Designing a minibinder against a tetrahaem cytochrome domain

How does a small helical protein grip a surface built largely from loops? On this tetrahaem cytochrome domain-containing protein from Sutterellaceae, aromatic rings, acidic side chains and exposed backbone lie close together. A binder has to cover the greasy parts while finding partners for the polar groups it shuts off from water.

The target sequence: MTNFKTLAALMMTALMAAGTASAADGKFGADRHAAMGLTCETCHGPDKANPATPDIKTCTQCHNTKDLVEKTKDVKPTNPHVSPHYQDQLDCTNCHYMHGETENFCDQCHQFGFKVP

The starting binder, 81 residues long: MQRRIRQLRRLQREAAPRVPTPGQRFDFNQRFNNFLQPYRRHLPGMTREALREAPERLAAALPTERERREFERRFRRILRQ

Co-folded model of the target and the binder:
């Protein structure tokens, strides 16, 4: 009697412990978000035949621009999340590509050199 | 000015279907749209290095070497106009 209950508890515990996401192995931002449990629909909307193109409005459902400005205030030579051109409203997808390598959008015209995670 | 933008948009539309996966195609289109933003809005001039690198960087999503080379050749031709 006790062995059956013990076996069931161990199986449930082992399954829960083994269910950790592999977020650290993701290559790109979309992979990291998927590892956290987000779906394609989270960014692209519910219509798979006509997927939405994510933009700053999509990202700011979860990411706060004021918090990002504060978090990066000490990045040299300039804060990446605020500028005279855009204030804190530059579309995130200019740098944070979710299905490929990131880019420093500013350096199309500048030589700031900061890296985009 | 507007002619080059139209030509680059046409190149984008012709190349995008050749990008193999939906995610790669969204990535290709986002990078292309971001490149065209400086031309359309007359932002401070792009660096010589950024202009030189853009055709190869944007071509990377295309599946074959022949398609990448043809895309780069057409892109560079448009930029020189």
């Amino acid at each position: 009697m006790t062995n059956f209950k013990t076996l069931a508890a161990l199986m449930m515990t082992a399954l829960m412990a083994a269910g950790t996401a592999s977020a650290a192995d993701g290559k790109f931002g979309a992979d990291r978000h998927a590892a956290m449990g987000l779906t394609c629909e989270t960014c692209h909307g519910p219509d798979k035949a006509n997927p939405a193109t994510p933009d700053i409005k999509t990202c700011t459902q979860c990411h706060n621009t004021k918090d990002l400005v504060e978090k990066t205030k000490d990045v040299k030579p300039t804060n990446p999340h605020v500028s005279p051109h855009y204030q804190d409203q530059l579309d995130c997808t200019n740098c944070h590509y979710m299905h490929g390598e990131t880019e420093n959008f500013c350096d199309q015209c500048h030589q700031f050199g900061f890296k985009v995670p | 000015m507007q002619r080059r933008i139209r030509q680059l948009r046409r190149l984008q539309r012709e190349a995008a279907p050749r990008v193999p996966t939906p995610g790669q195609r969204f990535d290709f289109n986002q990078r292309f749209n971001n490149f065209l933003q400086p031309y359309r809005r007359h932002l401070p001039g792009m660096t010589r290095e950024a202009l030189r690198e853009a055709p190869e960087r944007l071509a990377a999503a295309l599946p074959t070497e022949r398609e990448r080379r043809e895309f780069e050749r057409r892109f560079r031709r448009i930029l020189r106009q």

The binder meets the target through helix 2, helix 3 and the loop between them. Each mutant is made from the best design so far, called the parent, and compared with it. All structures and outcomes here come from computation, and none from experiment.

1. Q30W edits binder helix 2, where the glutamine rests against target Y97. True or false: this mutant would outperform the parent? False, it is predicted to bind far worse. It cannot be placed reliably on the target, so no new contacts can be read. The bulky indole probably does not fit the space the glutamine occupies.

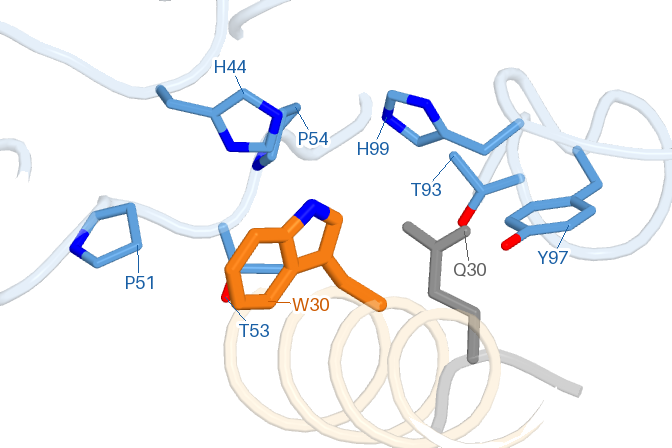
Q30W near target T53, P54, T93 and Y97, with the old side chain gray, the new one orange and target residues blue. Dashes in these pictures mark polar contacts in a single prediction; only those that persist from model to model count as bonds in the text.

2. A50, in binder helix 3, lies against target Q108. Following A50H, how does the binder compare with the parent? It is predicted to bind worse. The histidine still touches Q108 but finds no new partner, which suggests that this close approach has little use for a larger side chain.

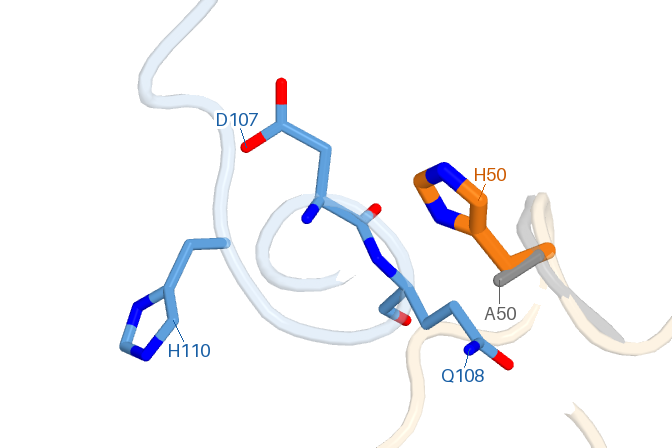
A50H beside target D107, Q108 and H110, with the old binder laid onto the new pose.

3. Q30M and N34S both edit helix 2. Q30 touches target Y97, while N34 leans on N94 and hydrogen-bonds to Y97 and the T93 backbone. Should we worry about binding? Yes, it is predicted to worsen greatly, and no dependable bound structure emerges. Methionine lacks glutamine's amide, and serine may be too short to bridge asparagine's partners. Either edit could be responsible.

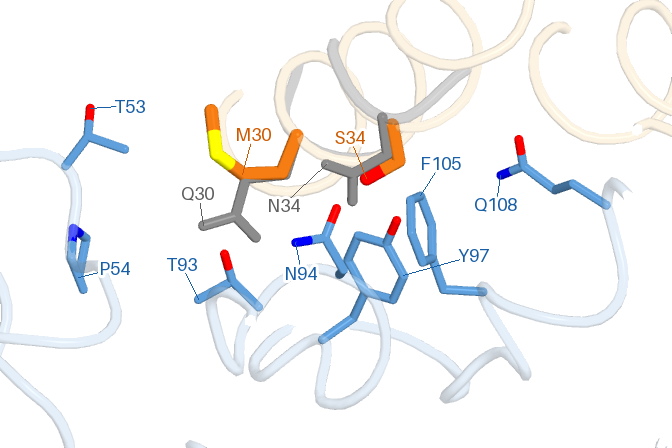
Q30M and N34S laid onto the parent's pose, near target T93, N94 and Y97.

4. P38, in helix 2, only grazes target Q108. How would P38S change engagement with the target? It is predicted to strengthen it. The serine hydrogen-bonds to Q108, binder H42 gains a hydrogen bond to target Y86, and binder M46 reaches target C109. Serine adds a small polar group and restores the backbone NH that proline lacks, which may let this stretch settle against the target. This mutant becomes the parent.

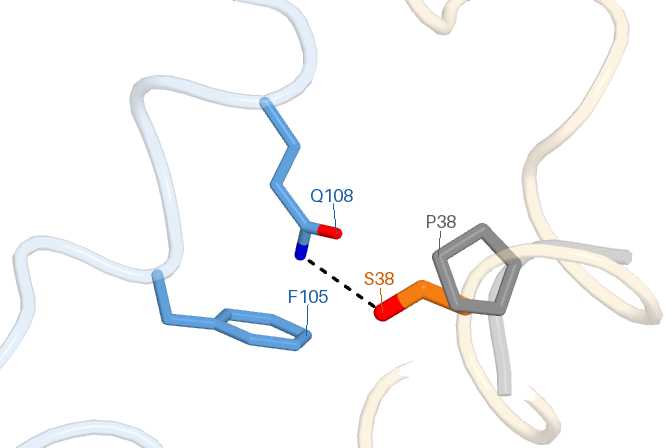
P38S with target F105 and Q108.

5. R13Q edits helix 1 and Q24P the early part of helix 2, and neither old residue has a lasting target contact. Does the pair make a better binder? Yes, by prediction it does. Q13 stays out of contact and P24 merely brushes target H99, but binder D27 now lies against Y97 and hydrogen-bonds to the backbone of H99 and G100. Proline may steady the start of the helix and so position D27, though the edits are not tested separately. Both are carried forward.

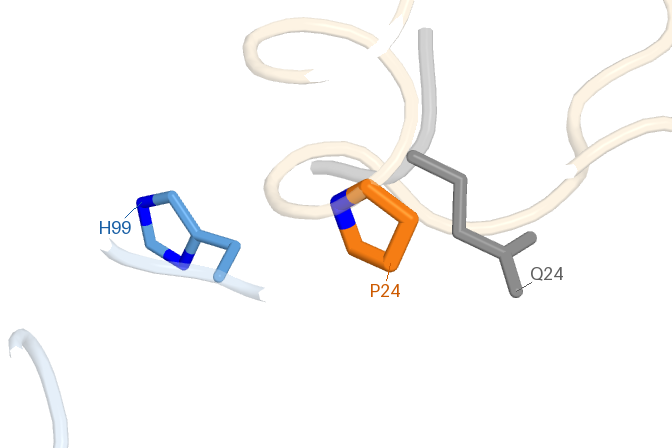
Q24P beside target H99.

6. R31L and N34T edit helix 2. R31 touches target Y97, hydrogen-bonds to the E101 backbone and forms a salt bridge with E103, while N34 contacts T93, N94 and Y97. True or false: this mutant would beat the parent? False, its predicted binding is far poorer, with no trustworthy placement. Leucine cannot replace the arginine's charge, and threonine has less reach than asparagine, so both edits are plausible causes.

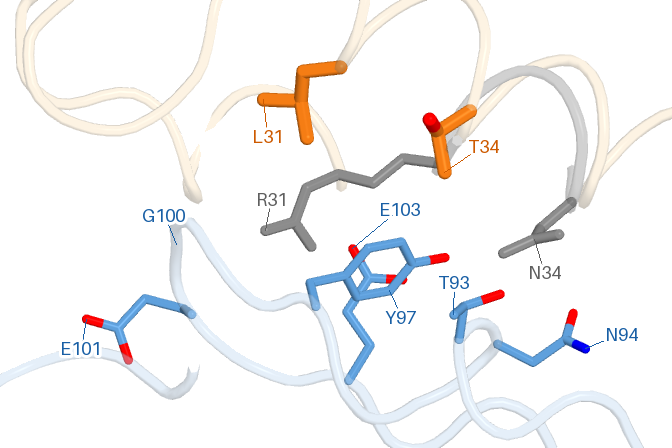
R31L and N34T laid onto the parent's pose, near target T93, N94, Y97, E101 and E103.

7. In helix 2, F26 rests on target H44 and P51, and D27 touches Y97 and H99 and hydrogen-bonds to the backbone of H99 and G100. Following F26R and D27A, how does the binder compare? It is predicted to bind far worse, and its position becomes uncertain. The pair swaps a ring for a charge and removes a hydrogen-bonding carboxylate, and either loss might loosen this end of the helix.

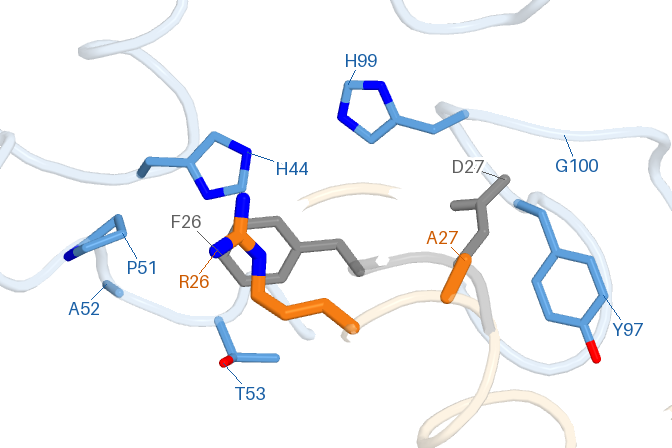
F26R and D27A near target H44, P51, Y97, H99 and G100.

8. Q37L edits a helix 2 residue with no persistent target contact. Should we worry about binding? No, it is expected to improve. The leucine nestles against target Y86 and F105, probably covering aromatic surface that the polar glutamine leaves unused. Binder N34 trades its hydrogen bond to the T93 backbone for one to the N94 backbone and now touches F105, while binder F26 picks up T53. This mutant is the new parent.

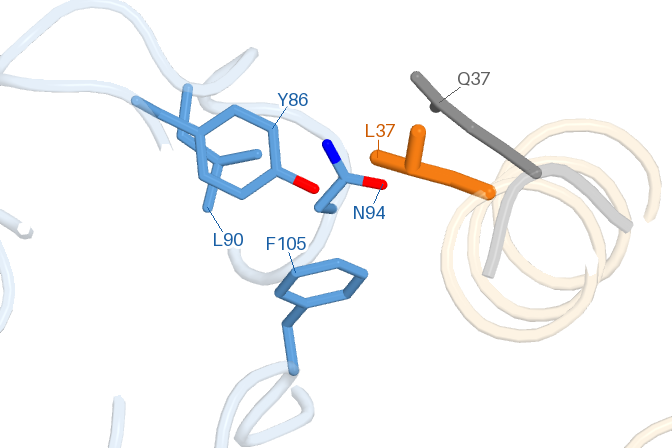
Q37L among target Y86, L90, N94 and F105.

9. Binder R31 lies along target Y97, bonds to the E101 backbone and pairs with E103. How would R31K change engagement? It is predicted to weaken it drastically, leaving no credible complex. Lysine keeps the positive charge, so charge alone appears insufficient. Arginine's flat guanidinium can donate hydrogen bonds in several directions, which probably lets it serve these partners at once.

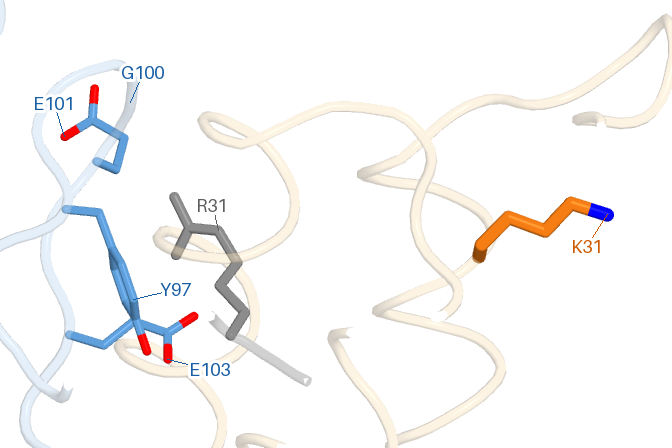
R31K laid onto the parent's pose, near target Y97, E101 and E103.

10. F26 now covers target H44, P51 and T53, and S38 hydrogen-bonds to Q108. Do the helix 2 edits F26E and S38L make a better binder? No, a worse one is predicted. E26 only skims H44, T53, P54 and H99, while L38 touches F105 and Q108 without the hydrogen bond. Binder R57 gains a bond to Q108, but D27 loses its bond to the M98 backbone, and Q30 lets go of P54 and T93. The lost ring and the lost hydroxyl may both contribute.

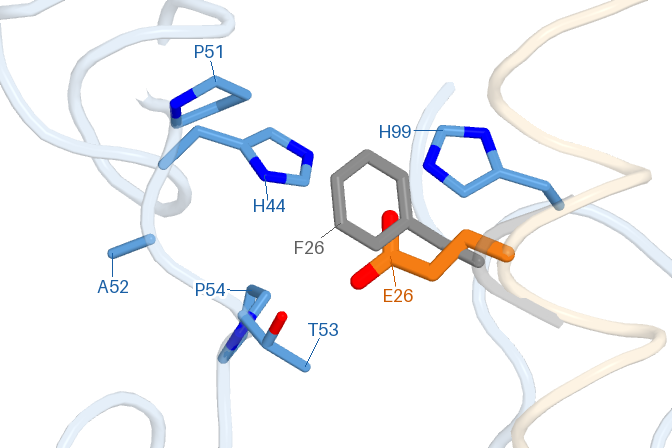
F26E near target H44, P51, T53, P54 and H99.

11. P24N and Q30L edit helix 2. P24 brushes target H99, and Q30 sits between T93 and Y97 while hydrogen-bonding to the P54 backbone. True or false: this mutant would outperform the parent? False, it is predicted to fall far short, with no settled binding position. Leucine, like tryptophan and methionine, lacks glutamine's amide, which suggests that position 30 needs it. Losing the proline could also matter.

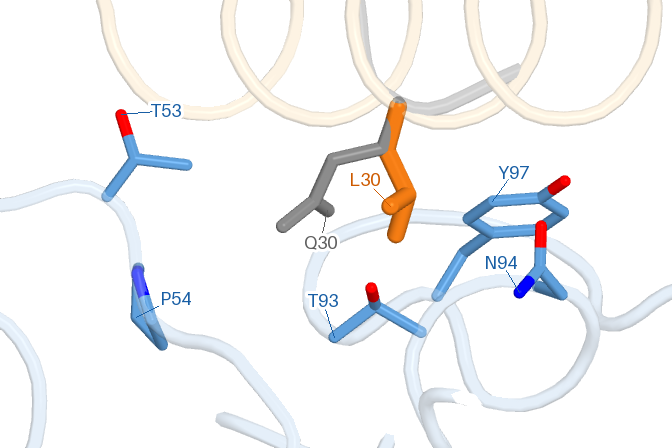
Q30L laid onto the parent's pose, near target P54, T93 and Y97.

12. R31 is the binder's link to target Y97, E101 and E103. Following R31S, how does binding compare with the parent's? It is predicted to be far worse, and the mutant cannot be positioned with any certainty. Serine has neither the charge nor the length to span those partners. Together with the lysine result, this points to a need for arginine itself.

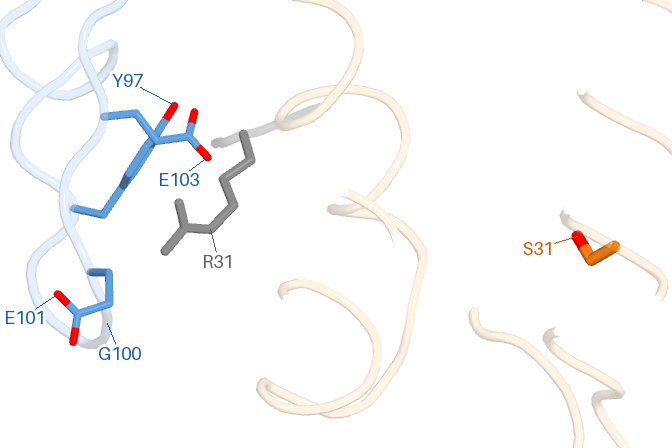
R31S laid onto the parent's pose, near target Y97, E101 and E103.

13. M46Q edits the binder loop between helices 2 and 3, where methionine lies against target Q108 and C109. Should we worry about binding? Yes, a large decline is predicted. The glutamine keeps the C109 contact and even hydrogen-bonds to Q108, but binder N34 loses its own bond to Q108, and binder H42 no longer rests against Y86. Methionine's nonpolar surface probably suits this spot better, and a new hydrogen bond may be worth little if it displaces another.

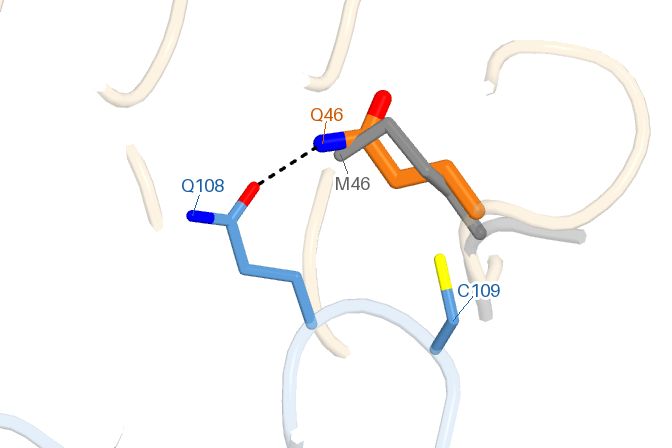
M46Q with target Q108 and C109.

14. F26, in helix 2, covers target H44, P51 and T53, and A50, in helix 3, touches Q108. How would F26L and A50S change engagement? They are predicted to weaken it. S50 adds a hydrogen bond to the Q108 backbone, but L26 only just reaches H44, and binder D27 loses its bonds to the backbone of M98, H99 and G100. Leucine may be too small to seat this end of the helix, although the serine's share is unknown.

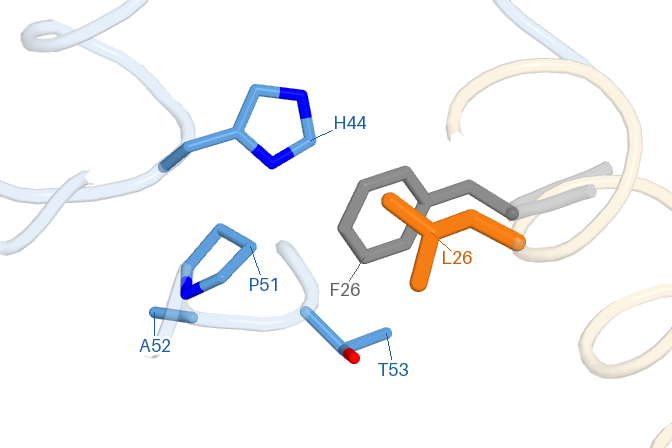
F26L near target H44, P51, A52 and T53.

15. S38, in helix 2, hydrogen-bonds to target Q108. Does S38I make a better binder? No, a far worse one is predicted, with no reliable bound arrangement. Isoleucine removes the hydroxyl and adds a branch close to the backbone, where it may crowd the target. Serine has now fared better than proline, isoleucine and the leucine-bearing pair, consistent with a preference for a small polar side chain.

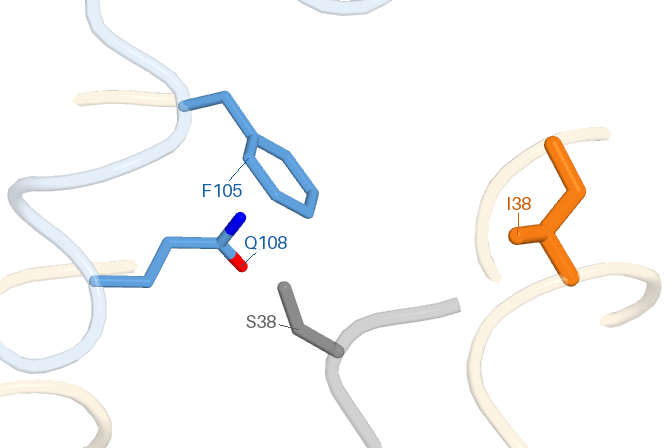
S38I laid onto the parent's pose, beside target F105 and Q108.

16. R57L edits helix 3, where the arginine lies against target E103 and forms a salt bridge with it. True or false: this mutant would outperform the parent? False, it is expected to bind far worse, and its placement is unresolved. Leucine offers nothing to a carboxylate, and E103 apparently needs R57 even with binder R31 still present.

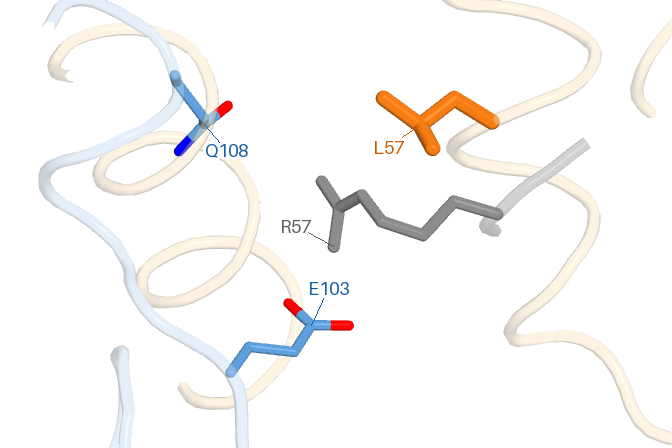
R57L laid onto the parent's pose, near target E103 and Q108.

17. T47, in the binder loop, touches target C109 and makes a backbone-to-backbone hydrogen bond with Q108. Following T47I, how does the binder compare? It is predicted to bind far worse, and no convincing complex forms. Isoleucine could make the same backbone bond, so the contacts do not readily explain this. Its extra bulk or missing hydroxyl may disturb the loop.

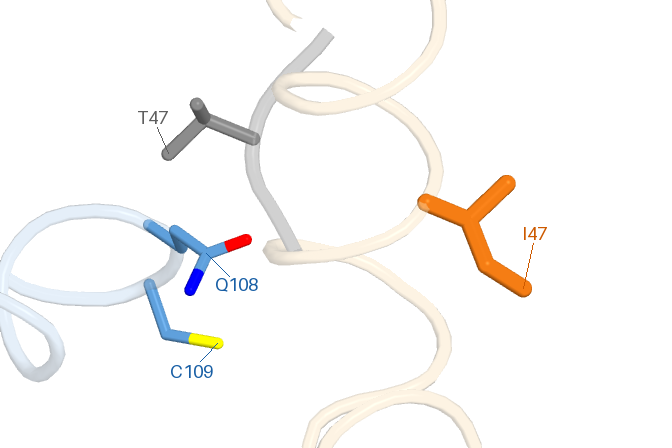
T47I laid onto the parent's pose, beside target Q108 and C109.

18. F26M and G45A edit opposite ends of helix 2. F26 covers target H44, P51 and T53, and G45 grazes Q108 and C109. Should we worry about binding? Yes, it is predicted to drop sharply. M26 keeps H44 and P51 but loses T53, A45 presses against C109, and binder H42 no longer rests against Y86. These shifts seem small for such a drop. Alanine may restrict the turn that glycine allows, but neither edit is isolated.

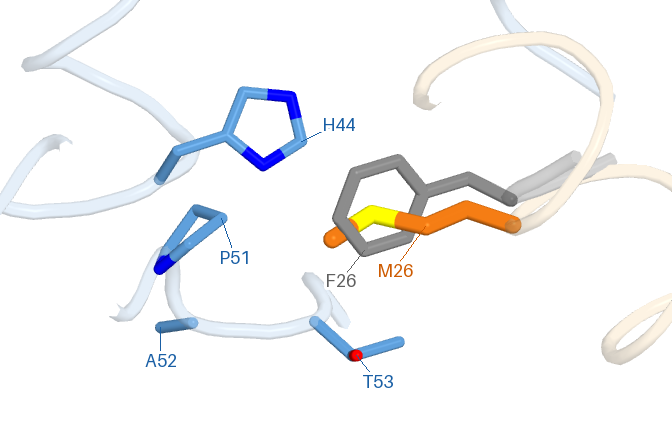
F26M near target H44, P51, A52 and T53.

The best design overall is mutant 8, which carries R13Q, Q24P, Q37L and P38S. It is predicted to bind far better than the starting binder, and its interface is modelled with confidence.

Its sequence: MQRRIRQLRRLQQEAAPRVPTPGPRFDFNQRFNNFLLSYRRHLPGMTREALREAPERLAAALPTERERREFERRFRRILRQ

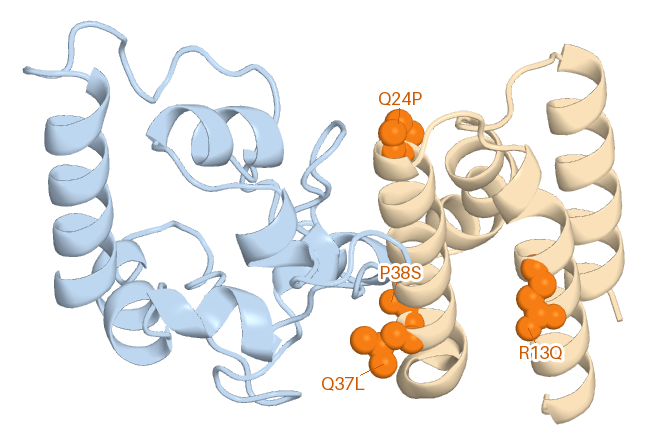
The whole final complex, with the target pale blue, the binder pale orange and the side chains that differ from the start as orange spheres.

What does this target want? The predictions favor arginine at binder positions 31 and 57, both paired with target E103, and even lysine is a poor substitute at 31. They favor leucine at 37 against target Y86 and F105, with binder H42 also engaging Y86. Around target Q108 and C109, they favor a small hydrogen-bonding serine at 38, nonpolar methionine at 46, threonine at 47 and a small residue such as alanine at 50.

Along helix 2, they also favor glutamine at 30, whose amide reaches the target's P54 backbone. The case for a ring at 26 over target H44, P51 and T53, for aspartate at 27 against the M98 to G100 backbone, and for asparagine at 34 near N94, Y97 and Q108 is less direct, since these positions are only edited in pairs. The same holds for proline at 24 and glycine at 45.

The predictions disfavor added bulk at 30, 38, 47 and 50, loss of either arginine, and a polar replacement at 46. Nonpolar surface appears to help where it covers unused aromatic rings on the target, and to hurt where it replaces a polar group that already has a partner.